Design review: a nanobody against a helix-turn-helix transcriptional regulator from Bacilli

The starting design was a 122-residue nanobody that sat with its framework against the regulator's helices and its CDR2 and CDR3 loops around a short connecting loop. All structures and outcomes here were computed, so every effect on binding is a prediction rather than a measurement.

Target: MCCWLLIYDSIKEKLITHLEVIVLEIVNHVQHYRKQANLTQEKLAQLAHVSRKTINSLERGHYTPSLLLALQISKILNLDINVIFSIKE

Starting nanobody: EVQLQASGGGFVQPGGSLRLSCAASGAISSNSNPGWFRQAPGKEREFVSAINGGSGTIHYYADSVKGRFTISRDNSKNTVYLQMNSLRAEDTATYYCAWREVRSGSRLYAYWGQGTQVTVSS

In silico complex, binder last:
Amino acid sequence: MCCWLLIYDSIKEKLITHLEVIVLEIVNHVQHYRKQANLTQEKLAQLAHVSRKTINSLERGHYTPSLLLALQISKILNLDINVIFSIKE
Amino acid sequence: EVQLQASGGGFVQPGGSLRLSCAASGAISSNSNPGWFRQAPGKEREFVSAINGGSGTIHYYADSVKGRFTISRDNSKNTVYLQMNSLRAEDTATYYCAWREVRSGSRLYAYWGQGTQVTVSS
């Protein structure tokens, strides 16, 4: 009885770990380059016409930006969009 | 027609220094943003550093090189430099200079050099 539960739990854990590795996500360096541009979150938000909360959420990884916002950030920082954003594998 | 000539690469021991130069021939706008990229064998090209042109110049560095590398340029010579200090084995790559038009509709680097090899090994 106990051996079956341990086997099922091990298989379940491996499947969950495998699915997490497959999930694609966006890696963004907005905070890194924003700071190098000497901009506050508030100022970047103002220039991008979004709330400071939106910039904070983006930098914390809680928010995947629209293409428009990503392009606006690239224009504001004057840095190639592919330098600021990439896909994590 | 713009042509870019990168130079200054070589073999160096860990902890050593190199200075890369990239001279542009042809008409390059003073509003163009120069940058450095690198590519190690079997890896994708990655960003190293860039200068945001215009007033209030901003120097950008990838996290992996910040504090060790310094980008600069001499507009009178249409040349960009990369001073590389405290070099590590993971800095081994072909280094490319590139120029990006600031006022174009494109946010992409339009001009690329052929690259210069940097090898860091004991």

Numbering is sequential along each chain and follows no antibody scheme. In the binder's framework, Phe37, Phe47 and Tyr60 covered a largely hydrophobic patch formed by target Tyr33, Ala37, Leu77, Leu79 and Val83, while the backbone of binder Tyr61 hydrogen-bonded to target His32 and Gln36. Binder Asn52, Arg100 and Arg107 gathered around Asn78 in the target's loop, and binder Tyr109 rested on Asp80 in the same loop. This design was the current lead at the outset.

Trial 1. R107Q+Y109V, both in CDR3, gave a large predicted loss and was dropped. Arg107 had lain against target Lys75 and hydrogen-bonded to target Asn78, while Tyr109 had covered target Asp80. The variant could not be placed reliably on the target, and this trial alone could not separate the two edits.

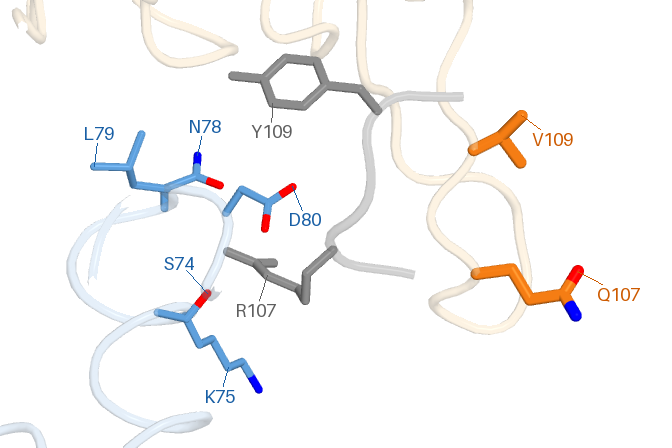
R107Q+Y109V overlaid on the earlier pose near target Lys75, Asn78 and Asp80, with old side chains gray, new ones orange and target residues blue. Each close-up shows one of several predicted models, with close polar atoms joined by dashes; only those that persist from model to model count as bonds in the text.

Trial 2. R100I, in CDR3, was strongly disfavored by the calculation. The arginine had hydrogen-bonded to both the backbone and side chain of target Asn78 and touched target Leu79. With isoleucine, no dependable binding arrangement emerged. A branched, nonpolar side chain may be a poor neighbor for the polar groups of this loop. The current lead stayed.

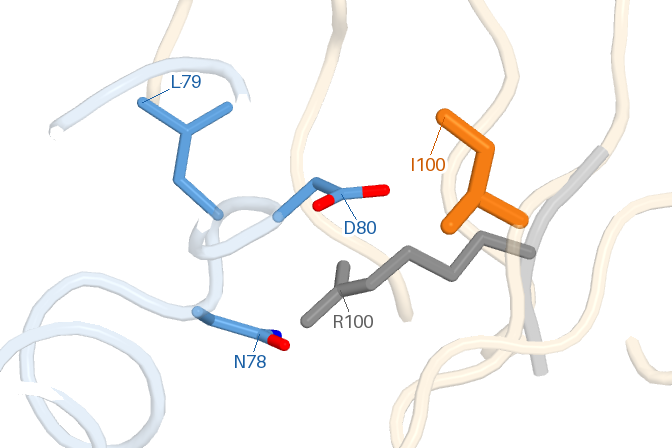
R100I overlaid on the earlier pose beside target Asn78, Leu79 and Asp80.

Trial 3. N52T, in CDR2, came out ahead in the prediction and became the current lead. Threonine lay against target Asn78, as asparagine had. Elsewhere, binder Asp63 lost contact with target His32, and binder Arg107 with target Lys75. The compact, still polar threonine may fit better here, though no new contact explained the gain.

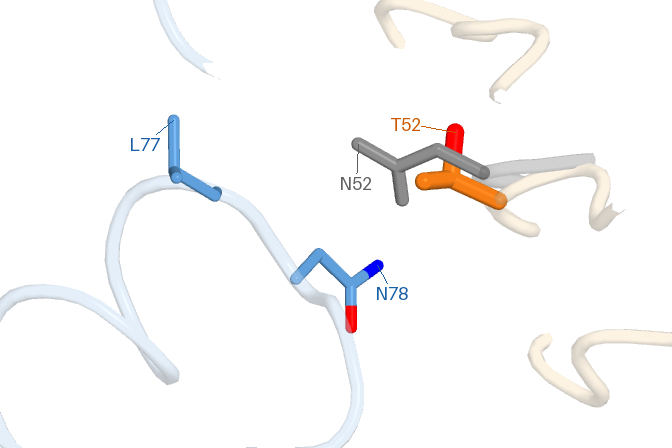
N52T beside target Leu77 and Asn78.

Trial 4. With A110V, predicted affinity was lower, so alanine stayed. Neither residue made steady contact with the target from this CDR3 position, which leaves the result unexplained by the interface. The extra bulk may have disturbed the shape of the binder's loop.

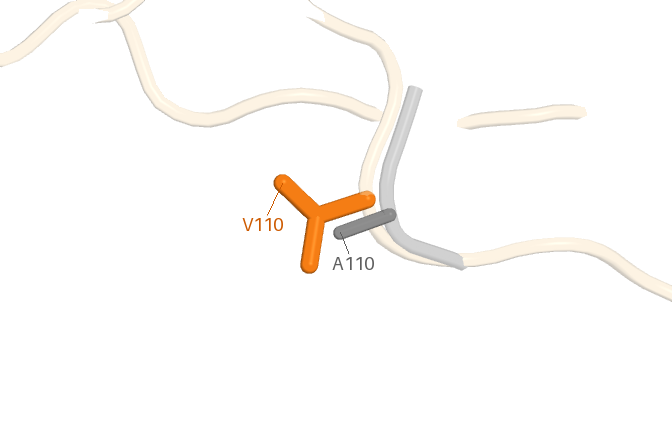
A110V, with no target residue close enough to be drawn.

Trial 5. Y109E made the design far less likely to bind, by the model, and was discarded. Tyrosine had rested on target Asp80, whereas the glutamate variant found no convincing placement. The edit both removed an aromatic ring and put a negative charge where it would face an aspartate, and either could have contributed.

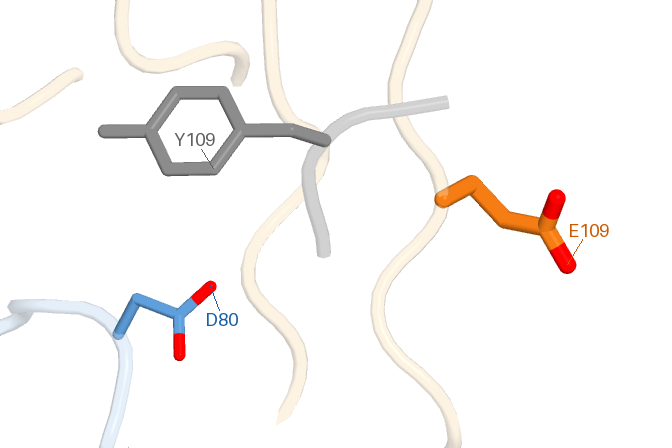
Y109E overlaid on the earlier pose beside target Asp80.

Trial 6. V102Y, in CDR3, left predicted affinity about the same and was not carried forward. Valine had only grazed target Asn78, and the larger tyrosine made no lasting contact. The position appeared to lie at the margin of the interface.

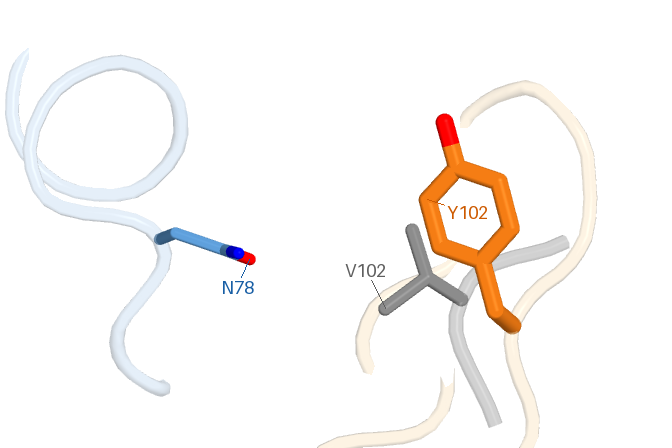
V102Y near target Asn78.

Trial 7. I58V+R107Q produced a predicted gain, and both edits joined N52T in the current lead. In CDR2, the smaller Val58 kept isoleucine's contact with target Ala37. In CDR3, Arg107 no longer had a steady partner, whereas Gln107 hydrogen-bonded to target Ser74 and lay against target Ile81. These new contacts are a plausible cause, but neither edit was tested alone. Since R107Q was tolerated here, Y109V became the likelier source of the loss in trial 1.

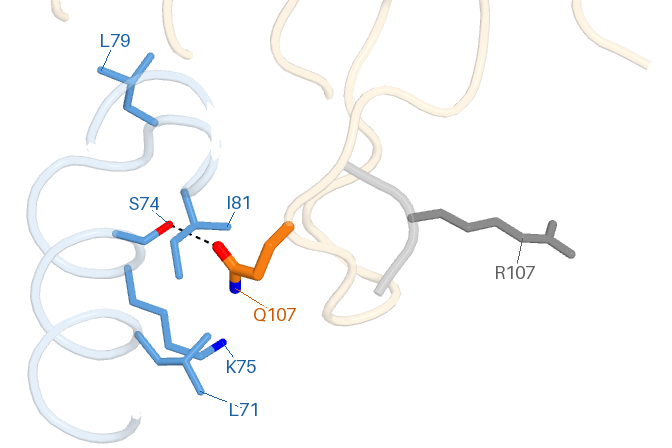
R107Q near target Ser74, Lys75 and Ile81, with the old binder overlaid on the new pose.

Trial 8. H59L+R100Y came out far behind in the prediction and was set aside. His59, in CDR2, had only brushed target Gln36, while Arg100 had hydrogen-bonded to target Asn78 and leaned on Leu79 and Asp80 beside it. The variant had no reliable docked position. A bulky ring at 100 may have crowded the target's loop, although H59L could share the blame.

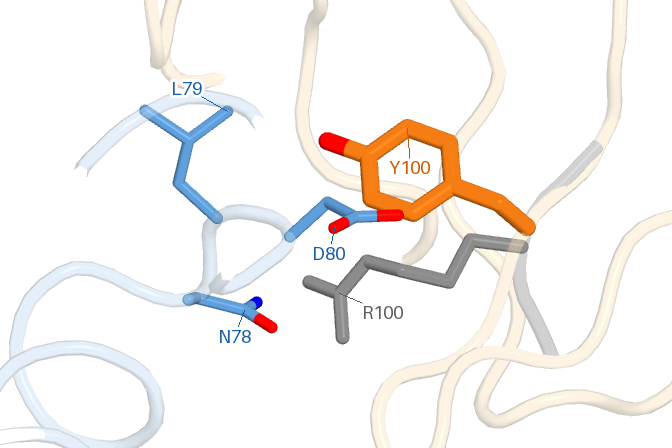
R100Y overlaid on the earlier pose beside target Asn78, Leu79 and Asp80.

Trial 9. For L108M+Y109L, predicted affinity was much lower, and neither edit was kept. Leu108 had made only glancing contact with target Asp80 and Asn82. Tyr109 had pressed against target Asp80 and, in this lead, also hydrogen-bonded to it through its own backbone. The new complex was too uncertain to read. Leucine may be a poor substitute for the flat tyrosine ring, but the pairing left that unproven.

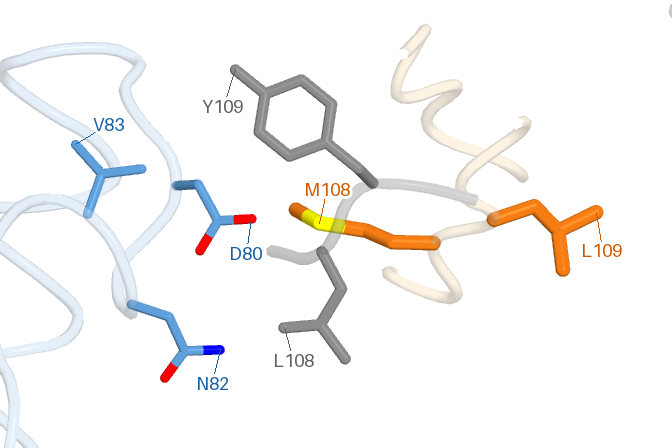
L108M+Y109L overlaid on the earlier pose near target Asp80, Asn82 and Val83.

Trial 10. N31T, in CDR1, came out about level in the prediction. Neither asparagine nor threonine engaged the target steadily, which fits a small polar exchange outside the contact surface. The current lead kept Asn31.

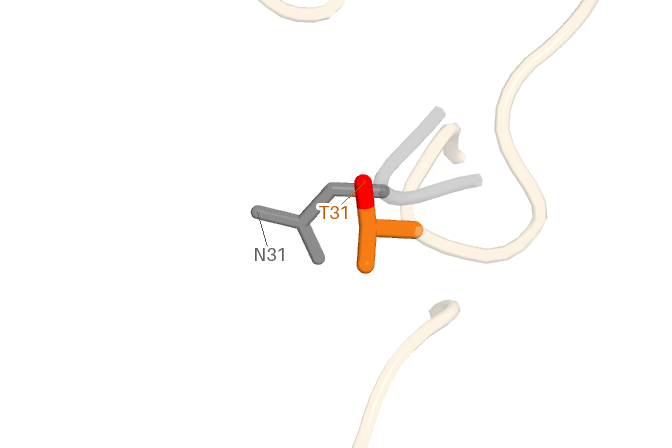
N31T, with no target residue near enough to be shown.

Trial 11. Y109N brought a large predicted loss, so tyrosine stayed. Its packing and backbone hydrogen bond with target Asp80 gave way to a complex the model could not settle. Because asparagine is neutral, charge repulsion could not account for all the losses at this position. The broad surface of the ring probably mattered.

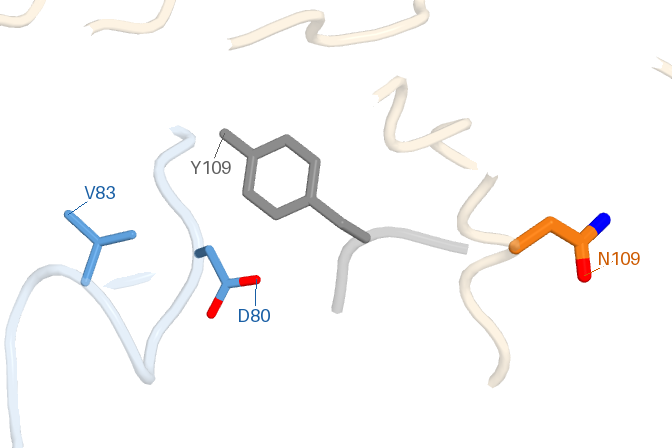
Y109N overlaid on the earlier pose near target Asp80 and Val83.

Trial 12. Q107V was disfavored by the calculation and was not adopted. Glutamine had hydrogen-bonded to target Ser74 and touched target Ile81. Valine nestled against target Leu71, Lys75 and Ile81 and formed a backbone-to-backbone hydrogen bond with the last of these. The broader contact did not translate into a better result, possibly because this site suits a neutral side chain that can make its own hydrogen bonds.

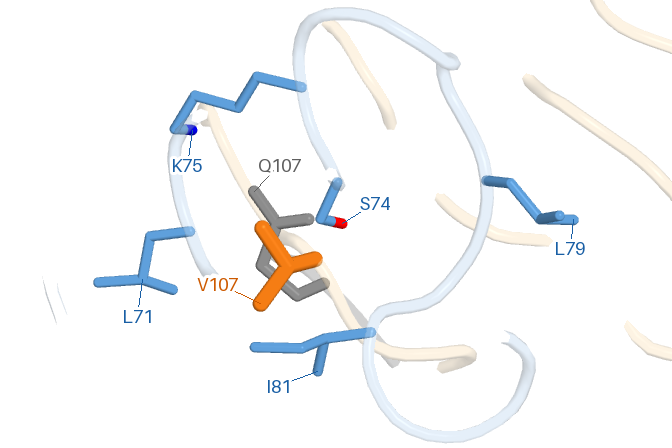
Q107V among target Leu71, Ser74, Lys75 and Ile81.

Trial 13. R100N made the design more likely to bind, by the model, and entered the current lead. Arginine's hydrogen bonds to target Asn78 and its contacts with target Leu79 and Asp80 disappeared, and Asn100 had no steady partner. Binder Asn33 also lost a hydrogen bond to the backbone of target Asn78. However, binder Gln107 now settled against target Asn78 and Leu79. A small polar residue at 100 may have made room for it, without the nonpolar surface of isoleucine or the bulk of tyrosine. Arginine's own contacts were evidently dispensable in this lead.

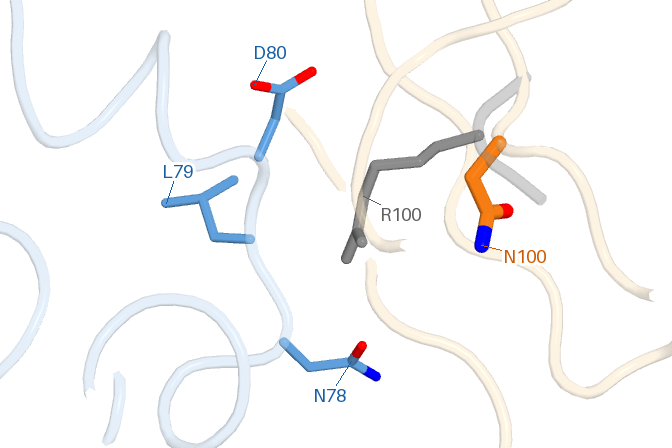
R100N near target Asn78, Leu79 and Asp80.

Trial 14. T52D fell far behind in the prediction and was dropped. Threonine had sat against target Asn78, and the aspartate variant yielded no trustworthy complex. Asparagine, which is similar in shape, had been tolerated here in the starting design, so the likely problem was burying a negative charge against the target's loop.

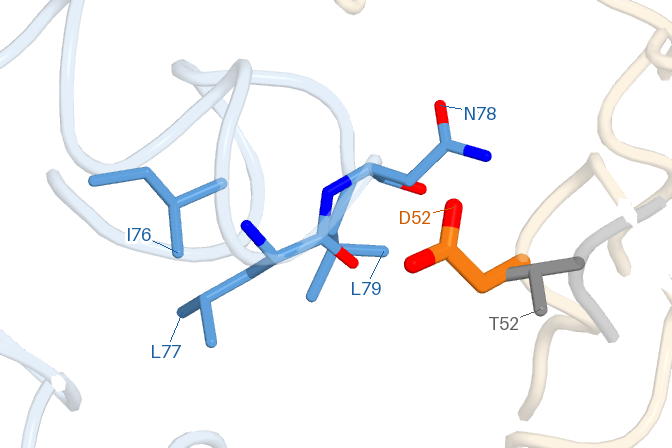
T52D overlaid on the earlier pose near target Leu77, Asn78 and Leu79.

Trial 15. With L108E, predicted affinity was essentially unchanged, and leucine was retained. Leucine had skimmed target Asp80, Ile81 and Asn82. Glutamate placed a like charge near target Asp80, and the backbone hydrogen bond from binder Tyr109 to that residue was lost. The lack of a net penalty suggests that water could screen the charge and that this bond was not essential.

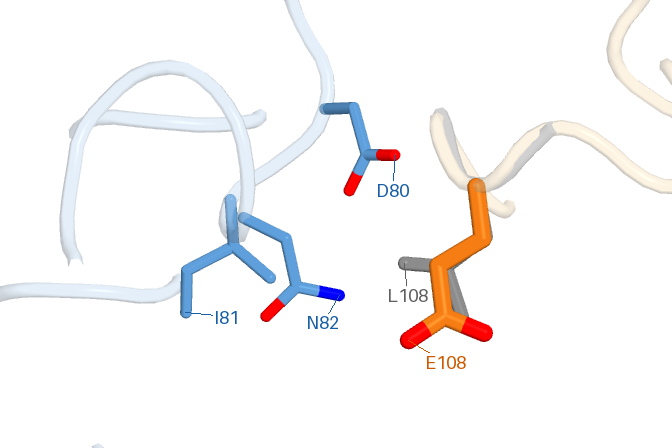
L108E near target Asp80, Ile81 and Asn82.

Trial 16. Y109W was heavily disfavored by the calculation, and the current lead stood. Tyrosine had supplied packing and a backbone hydrogen bond at target Asp80, but the tryptophan variant could not be positioned with confidence. An aromatic ring alone was apparently insufficient, so tyrosine's particular size or its hydroxyl may have mattered.

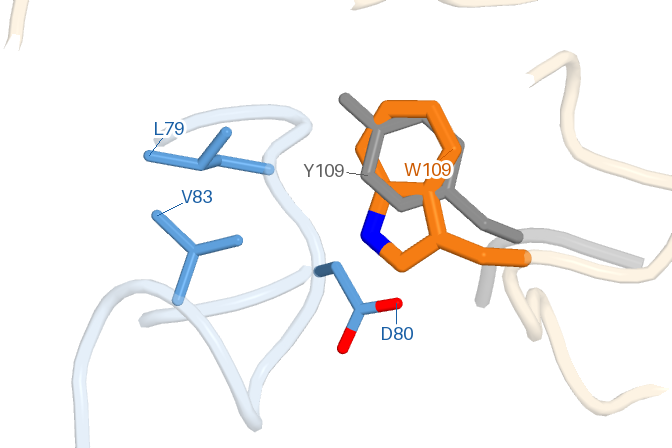
Y109W overlaid on the earlier pose near target Leu79, Asp80 and Val83.

The best design overall carried N52T+I58V+R100N+R107Q. It came out far ahead of the start in the prediction, with a confidently modeled interface.

Final nanobody: EVQLQASGGGFVQPGGSLRLSCAASGAISSNSNPGWFRQAPGKEREFVSAITGGSGTVHYYADSVKGRFTISRDNSKNTVYLQMNSLRAEDTATYYCAWNEVRSGSQLYAYWGQGTQVTVSS

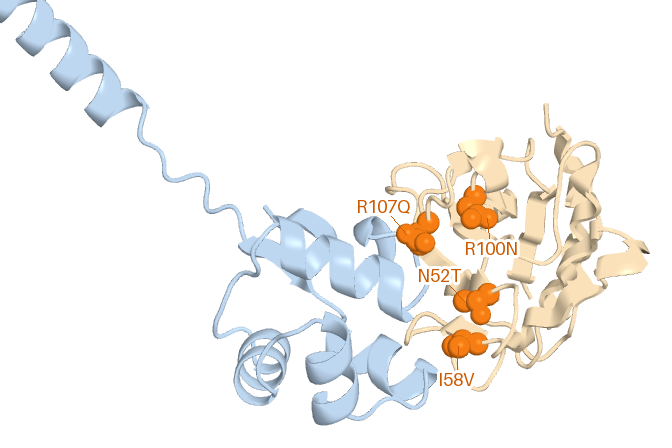
The final complex, with the target pale blue, the binder pale orange and side chains that differ from the start as orange spheres.

The predictions favored a binder that covered the target's hydrophobic patch with aromatic framework residues, although these were never varied. Binder Phe37 and Phe47 met target Val83, Phe47 also reached target Tyr33, and binder Tyr60 spanned target Tyr33, Gln36, Ala37, Leu77 and Leu79 while hydrogen-bonding to the Leu77 backbone. Binder Val58 touched target Ala37, and the backbone of binder Tyr61 held target His32 and Gln36.

Around target Asn78, the calculation preferred neutral polar side chains on the binder: threonine at 52 for packing, glutamine at 107 for packing and a hydrogen bond, and a small asparagine at 100 that stayed clear. The unedited binder Asn33 also hydrogen-bonded to target Asn78. Against target Asp80, the model favored tyrosine at 109 over every replacement tried. By these predictions, the things to avoid are replacing Tyr109, a negative charge at 52, isoleucine and probably tyrosine at 100, and valine at 107 or 110. The edits tried singly at 31, 102 and 108 made little predicted difference.